User: The target is a proteophosphoglycan from Alphaproteobacteria, possibly a single domain of it. What site does this nanobody face?

Target sequence: MHITRDGTWHYRGSPIGRKSIVKLFSTVLKLDSEGQYWLETPVERGRIDVEDVPFTAVELDVTGQGRNQRLIFRTNLDEVVTAGPEHSLRVAFDESSGEPSPYVHLRDGLEALLTRAVYYQLAELTVDNPDTGLLGVWSDGVFFALEADEGLVRT

Starting nanobody: EVQLVESGGGLVKPGGSLRLSCAASGFTVSNYIMFWFRQAPGKEREFVSAIIPDGSTDYADSVKGRFTISRDNAKNSLYLQMNSLRAEDTAVYYCVTLKLHGGDFEFYWGQGTLVTVSS

Predicted complex (target, then binder):
């Protein structure tokens, strides 16, 4: 069983087309401390291959303004999270191309990759953090940097 | 050896009820994700319902409110209570589980039981 970068689950090389089945599998999906993904039941666990992260964030809803802004993401499996203290937003940059890969934390180390459309929406909300000088976004009282770490990156 | 044997299919009038059973052997039903699937003539197999080890359930939209999945751990059996049956519910119904085999998860299918809804 295999999950591609777009969040599609495959069985024997074919997409699993039933969203309800994939949602059920996602409830027993685990990430261990070694970075391996598992489907885990009370009596067995089997490793599954995940190309990048197991979910995609396919919608962004924005409420409030400034430091009161809330960035509300919905995943391809209809999980909804607000970026903030409980759900971090991070950007990884490809070493060769510099291409950004933006992620939002869901639960238990599981993450969703933002679609291009969602990332472009997010990029339009970018502001300077006056305390750090980094470009990023506010959500739920937390600032998330969206630019590459060049010596002023903050956690 | 994993075995799934469905029973309880038959002919029923629209608006009627049936209860399907699945006797499982070679594994404990309550520890696995259990499914009902169905296949109407000339159509692809489609999801009907599931129950996971913690007892949470899910249903296809077309059967929500009419069908109820359950299990009996003492009998190691899975059930589908089908109420308010319609002509479009006519299909072969399959009991299905997902189990690890040779390091990969595999679907295991029963032989099916035929349900015909007809006046």
């Amino acid at each position: 069983m295999h999950i591609t970068r777009d969040g599609t689950w495959h069985y024997r090389g074919s997409p699993i087309g039933r969203k309800s089945i994939v949602k059920l599998f996602s409830t027993v999906l685990k990430l261990d401390s070694e970075g391996q993904y598992w489907l885990e039941t009370p009596v067995e666990r089997g490793r599954i291959d995940v190309e990048d992260v197991p979910f995609t964030a396919v919608e962004l809803d924005v409420t409030g303004q400034g430091r009161n802004q809330r960035l509300i993401f919905r995943t391809n499996l209809d999980e909804v999270v607000t970026a903030g203290p409980e759900h971090s937003l991070r950007v990884a940059f490809d070493e060769s191309s510099g291409e950004p890969s933006p992620y939002v934390h869901l639960r238990d180390g599981l993450e969703a990759l933002l679609t291009r459309a969602v990332y472009y929406q997010l990029a339009e909300l970018t502001v300077d953090n006056p305390d750090t000088g980094l470009l990023g976004v506010w959500s739920d009282g937390v600032f998330f940097a969206l630019e590459a770490d060049e010596g002023l990156v903050r956690t | 050896e994993v075995q799934l044997v469905e029973s309880g299919g038959g002919l029923v009038k629209p608006g009627g009820s049936l209860r399907l059973s699945c006797a499982a052997s070679g594994f404990t039903v309550s520890n696995y994700i259990m499914f009902w699937f169905r296949q109407a003539p000339g159509k692809e197999r489609e999801f009907v319902s599931a129950i996971i080890p913690d007892g949470s359930t899910d249903y296809a939209d077309s059967v929500k409110g009419r069908f109820t999945i359950s299990r009996d751990n003492a009998k190691n059996s899975l059930y589908l209570q089908m109420n308010s049956l319609r002509a479009e519910d006519t299909a072969v119904y399959y009991c299905v589980t997902l189990k690890l085999h040779g390091g990969d998860f595999e679907f295991y299918w029963g032989q099916g039981t035929l349900v015909t809804v007809s006046s």

Expert: The site combines a helical stretch carrying target Ile21, Leu24 and Phe25, the strands and loop from Leu39 to Gly46, and nearby Met1 and Tyr11. All structures and binding effects here are computed predictions, not laboratory measurements. Numbering is sequential along each chain, without an antibody scheme.

Binder Ile33, Phe35 and Ile52, with framework Phe37 and Phe47, cover the helical stretch, while CDR3 reaches the strands and target Tyr11.

User: What do Asn31Trp, Leu100His and Phe107Met do to the nanobody?

Expert: This variant is expected to be a weaker binder, so the start remains the working design. Originally, binder Asn31 rests on target Val43, Leu100 on target Gly46, and Phe107 on target Tyr11 and Phe25. The variant cannot be placed reliably, leaving its contacts and the responsible substitution unknown.

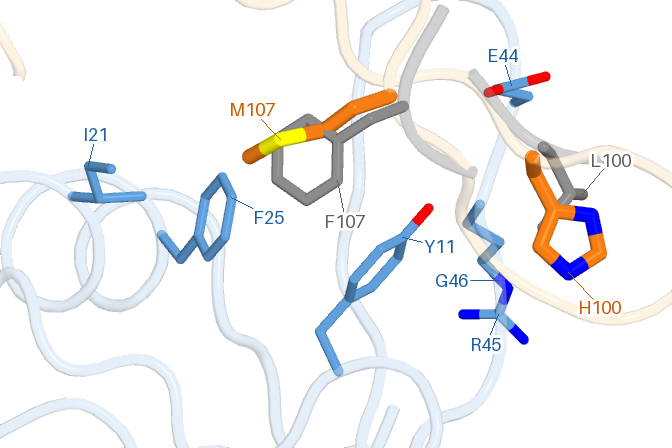
Leu100His and Phe107Met near target Tyr11, Phe25 and Gly46, with old side chains gray, new ones orange and target residues blue. The close-ups each come from a single predicted structure, whose polar contacts are dashed; the description keeps to bonds found in a majority of the models.

User: What about Glu106Met in CDR3?

Expert: Predicted binding is about the same, and Glu106 stays. The glutamate hydrogen-bonds to target Tyr11 and forms a salt bridge with target Arg12, whereas methionine only grazes them. Those polar contacts apparently contribute little.

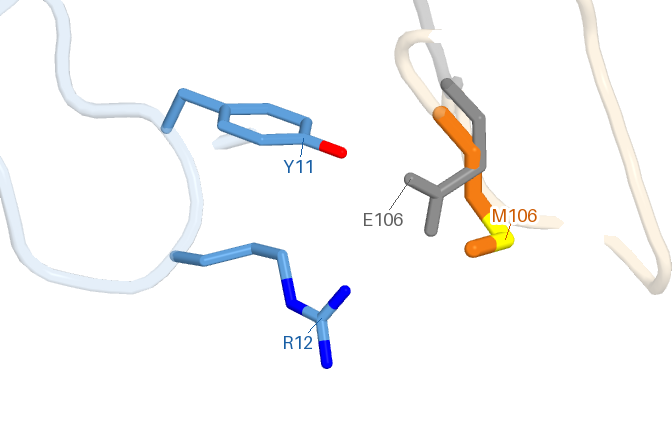
Glu106Met beside target Tyr11 and Arg12.

User: And Phe35Leu, Lys99Glu and Phe107Leu together?

Expert: A weaker binder is expected, so none is kept. Both binder phenylalanines lie against target Phe25, and neither leucine does; position 107 also loses its backbone hydrogen bond to target Tyr11. Binder residue 99 only brushes target Glu44 with either charge. Lost aromatic packing is a plausible cause, though it is not isolated.

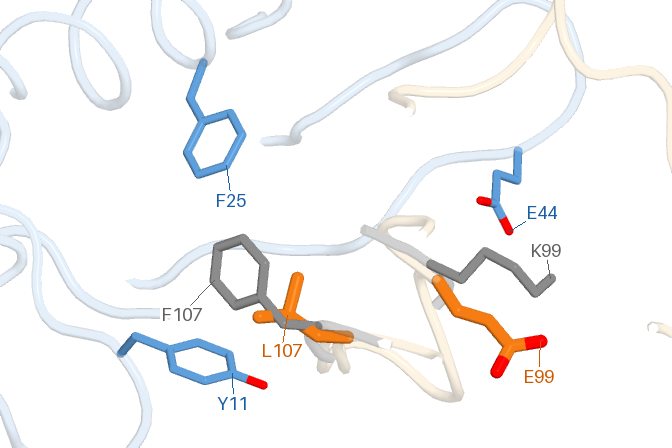
Phe107Leu and Lys99Glu with target Tyr11, Phe25 and Glu44.

User: What if Glu106Arg reverses that position's charge?

Expert: The variant is expected to bind comparably, leaving the working design unchanged. The salt bridge to target Arg12 gives way to two neighboring positive charges without an evident penalty, perhaps because water screens them.

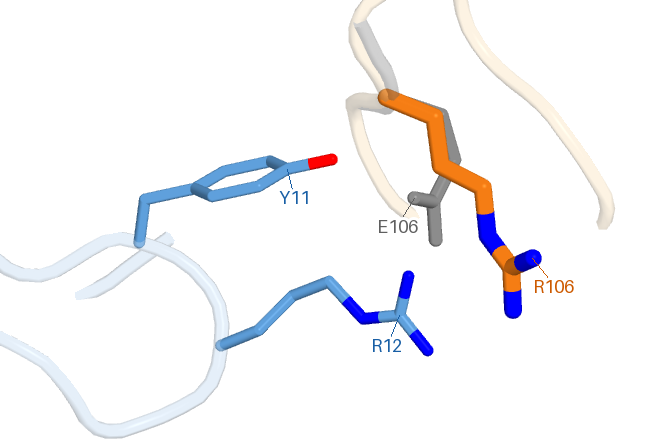
Glu106Arg beside target Tyr11 and Arg12.

User: How does Asp58Glu in CDR2 fare?

Expert: It is expected to be a stronger binder and becomes the working design. Aspartate hardly reaches target Ser20, while glutamate, one methylene longer, settles against target Leu24. The added reach probably helps. CDR3 also adjusts: binder Phe105 gains a backbone hydrogen bond to target Tyr11 as binder Glu106 and Phe107 lose their bonds to it.

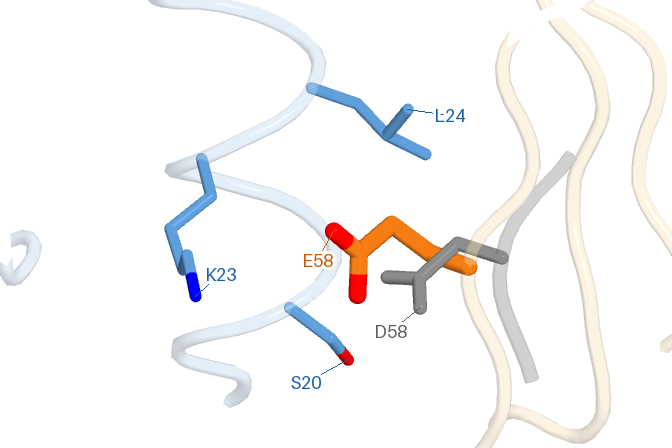
Asp58Glu with target Ser20, Lys23 and Leu24.

User: What comes of Ala50Met, Leu98Phe, Phe105Leu and Glu106Tyr?

Expert: This combination is expected to be a far weaker binder and is dropped. Beforehand, binder Ala50 skims target Leu24, Leu98 meets target Phe25, and Phe105 covers target Leu39 and Gly46. No dependable arrangement emerges afterward. Crowding at position 50 is conceivable, but there are no new contacts to confirm it.

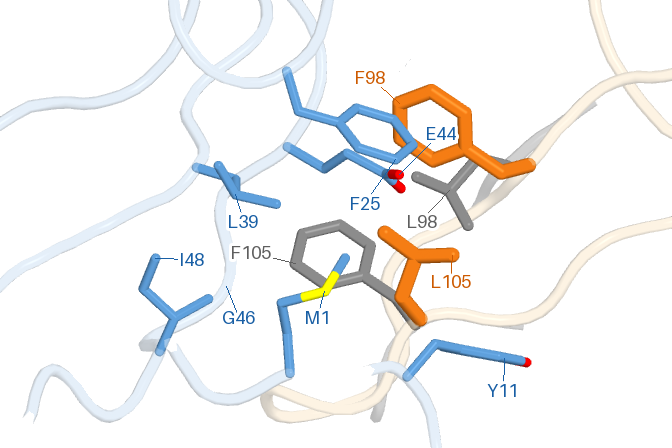
Phe105Leu and Leu98Phe with target Tyr11, Phe25, Leu39 and Gly46.

User: How about Phe35Tyr, Glu58Asn, Leu98Asn and Phe107Trp?

Expert: The prediction is a weaker binder, so the working design stands. Binder positions 35 and 98 give up their packing on target Phe25, as does binder Ile33, although Trp107 now reaches it. Binder Asn58 scarcely meets target Leu24. A polar asparagine at 98 probably suits this hydrophobic patch poorly, but the other substitutions may share the cost.

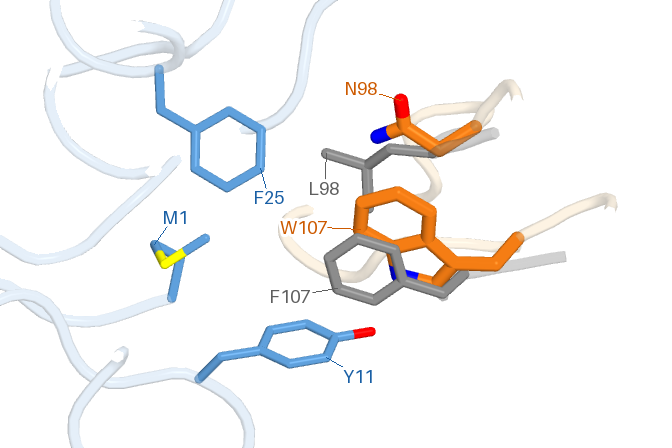
Phe107Trp and Leu98Asn with target Met1, Tyr11 and Phe25.

User: What happens with Ile52Ala, Ser56Tyr and Glu106Arg?

Expert: The result is expected to be a stronger binder, and all three carry forward. In CDR2, Ser56 has no consistent contact, whereas Tyr56 lies across target Leu24 and Thr27. Binder Ala52 still touches that leucine, Ala50 joins it, and Glu58 gains a hydrogen bond to target Ser20. Since Glu106Arg alone was neutral, the CDR2 pair is the likelier source, with alanine perhaps making room for the ring.

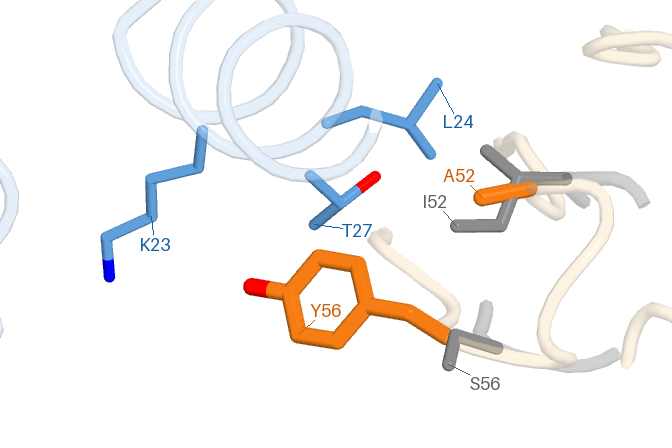
Ile52Ala and Ser56Tyr with target Lys23, Leu24 and Thr27.

User: And Tyr59Leu, Leu100Asp, Phe105Gly and Arg106Gly?

Expert: A much weaker binder is expected, and the variant is set aside. In the working design, Leu100 and Phe105 cover the target strands around Gly46, while Tyr59 hardly touches the site. The variant has no trustworthy placement. Stripping away hydrophobic side chains, adding a negative charge near target Glu44 and loosening CDR3 with glycines could each contribute.

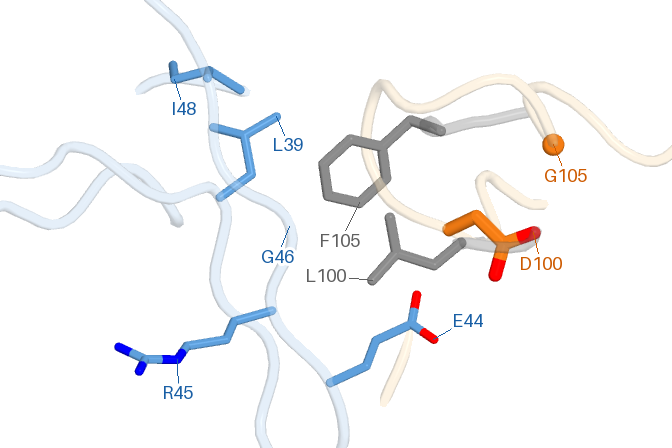
Phe105Gly and Leu100Asp, overlaid on the earlier design's pose, with target Leu39, Glu44 and Gly46.

User: What do Ala52Ile, Phe105Trp and Arg106Glu give?

Expert: They are expected to give a weaker binder and are not adopted. Binder Trp105 keeps the packing on target Leu39 and Gly46 but trades a backbone hydrogen bond to target Tyr11 for a bond to the Gly46 backbone. Binder Glu106 regains its salt bridge. With Ile52 back, binder Ala50 loses target Leu24 and Glu58 loses its bond to target Ser20, suggesting that bulk at 52 disturbs the CDR2 fit.

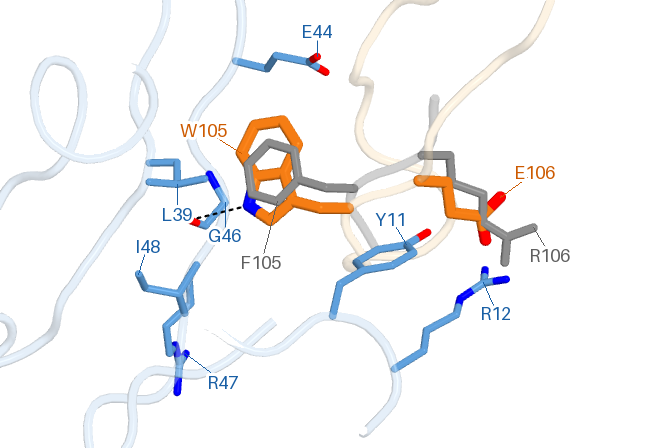
Phe105Trp and Arg106Glu with target Tyr11, Arg12, Leu39 and Gly46.

User: What about Asn31Glu, Glu58Asn, Leu100Ile and Arg106Glu?

Expert: This variant is expected to be a far weaker binder, so nothing carries over. Binder position 31 loses a backbone hydrogen bond to target Thr41, and the shorter Asn58 loses packing on target Lys23 and Leu24. Yet binder Ile100 keeps the strand contacts, and Glu106 and Asp104 both pair with target Arg12. The contacts do not explain so large a drop.

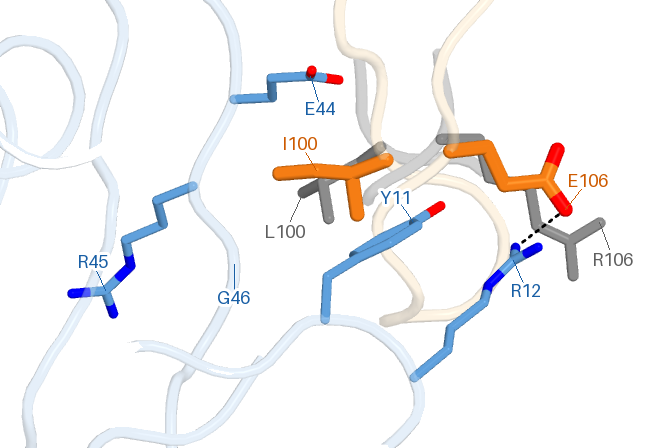
Leu100Ile and Arg106Glu with target Arg12, Glu44, Arg45 and Gly46.

User: What does Leu98Phe do alone?

Expert: Expected binding is essentially unchanged, so Leu98 stays. Leucine contacts target Phe25, and the larger ring adds target Met1 and Tyr11. There seems to be room for it, though touching more residues brings no clear benefit.

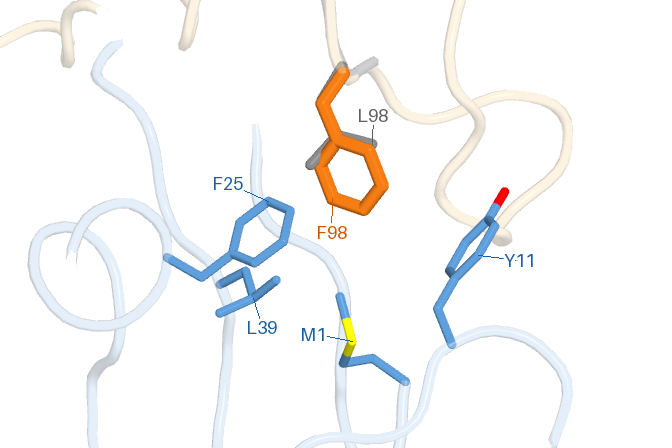
Leu98Phe with target Met1, Tyr11 and Phe25.

User: And Asn31Leu, Tyr32Asn, Leu98Phe and Phe105Trp combined?

Expert: Together they are expected to make a stronger binder, which becomes the working design. In CDR1, Leu31 exchanges the backbone bond to target Thr41 for packing on target Pro42 alongside Val43, while Asn32 largely withdraws. Binder Phe98 spans target Met1, Tyr11 and Phe25, Trp105 spreads onto target Glu44 and Arg45, and Lys99 gains a salt bridge to target Glu44.

Broader hydrophobic coverage may explain the gain, but no substitution earns sole credit: Phe98 was neutral alone, and Trp105 also appeared in a variant predicted to be weaker.

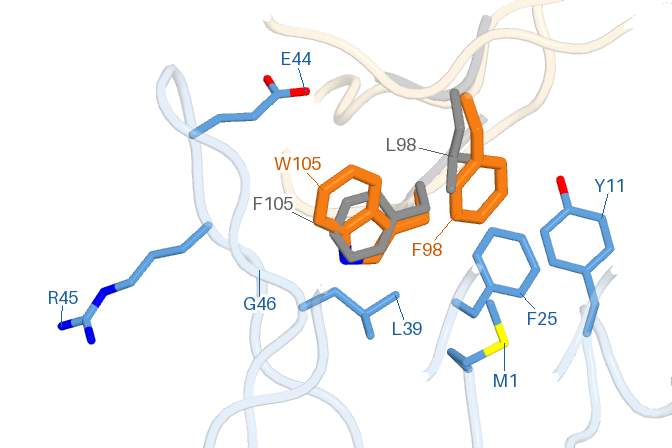
Phe105Trp and Leu98Phe with target Met1, Tyr11, Phe25, Leu39 and Glu44.

User: How does Trp105Met compare?

Expert: It is expected to be a similar binder, and Trp105 is retained. Methionine keeps target Leu39 and Gly46, swaps target Glu44 and Arg45 for Met1 and Ile48, and makes backbone hydrogen bonds to target Tyr11 and Arg12. A flexible hydrophobic chain can apparently stand in for the ring.

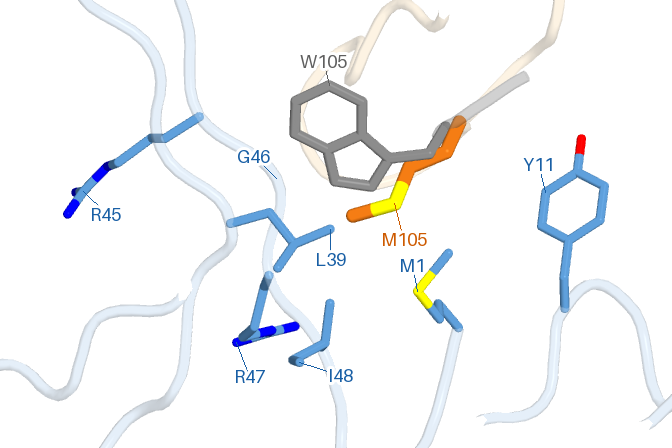
Trp105Met with target Met1, Tyr11, Leu39, Gly46 and Ile48.

User: What about Phe107Tyr?

Expert: No real change in binding is predicted, so Phe107 remains. Phenylalanine contacts target Tyr11 and Phe25, while tyrosine keeps only the former. An aromatic ring against target Tyr11 may be enough here.

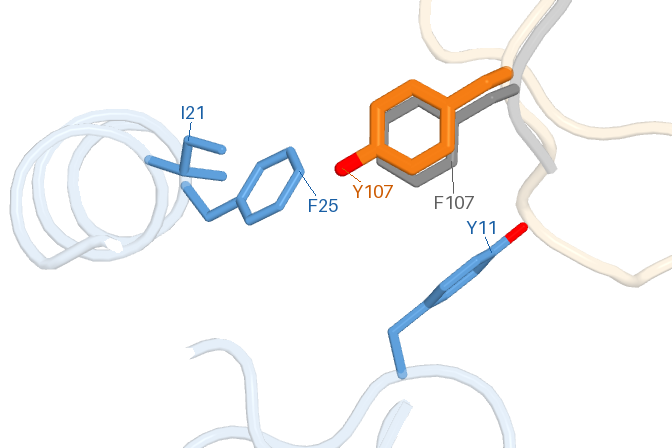
Phe107Tyr with target Tyr11, Ile21 and Phe25.

User: And Ala50Arg, Phe98Val and Arg106Gly?

Expert: That variant is expected to be a far weaker binder and is discarded. Binder Ala50 had rested on target Leu24 and Phe98 on target Met1, Tyr11 and Phe25, with Arg106 only grazing the site. The new complex is too uncertain to read. A bulky charge beside target Leu24, a gap at binder position 98 or a floppier CDR3 could be responsible.

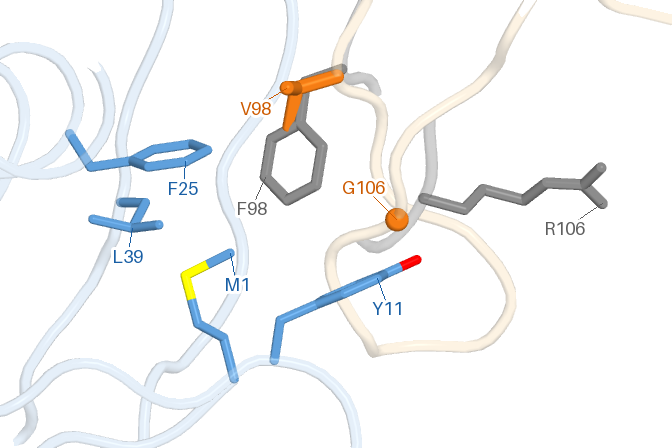
Phe98Val and Arg106Gly with target Met1, Tyr11 and Phe25.

User: Which design comes out best overall, and what does this target want?

Expert: The best is the working design carrying Asn31Leu, Tyr32Asn, Ile52Ala, Ser56Tyr, Asp58Glu, Leu98Phe, Phe105Trp and Glu106Arg. It is expected to be a far stronger binder than the start, and its interface is modelled with confidence.

Final nanobody: EVQLVESGGGLVKPGGSLRLSCAASGFTVSLNIMFWFRQAPGKEREFVSAIAPDGYTEYADSVKGRFTISRDNAKNSLYLQMNSLRAEDTAVYYCVTFKLHGGDWRFYWGQGTLVTVSS

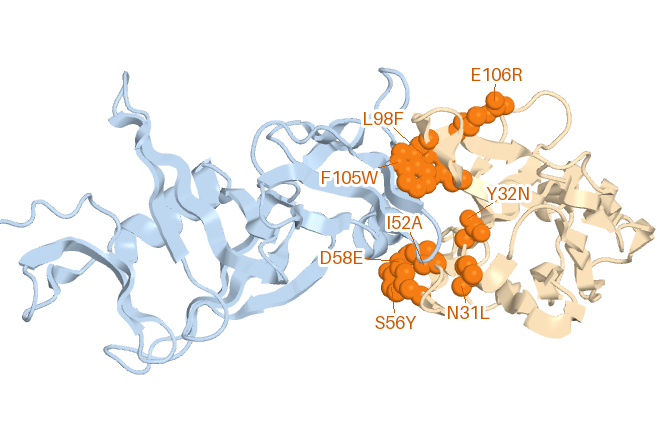
The whole final complex, with the target pale blue, the binder pale orange and side chains that differ from the start as orange spheres.

The predictions favor broad hydrophobic coverage of target Ile21, Leu24 and Phe25, supplied by binder Ile33, Phe35, Phe37 and Phe47, with leucine or phenylalanine at 98. In CDR2 they favor small residues at 50 and 52, tyrosine at 56 and glutamate at 58, the only substitution to help on its own.

Against the target's strands and loops, they favor binder leucines at 31 and 100, a large hydrophobic side chain such as tryptophan or methionine at 105, and phenylalanine or tyrosine at 107. Binder Lys99 complements target Glu44, whereas charge at binder 106 seems to matter little.

The changes to avoid are inferred from grouped substitutions, so each is tentative: bulk at binder 50, polar residues at 98 or 100, asparagine at 58, glycines at 105 and 106, and loss of the rings at 35 and 107.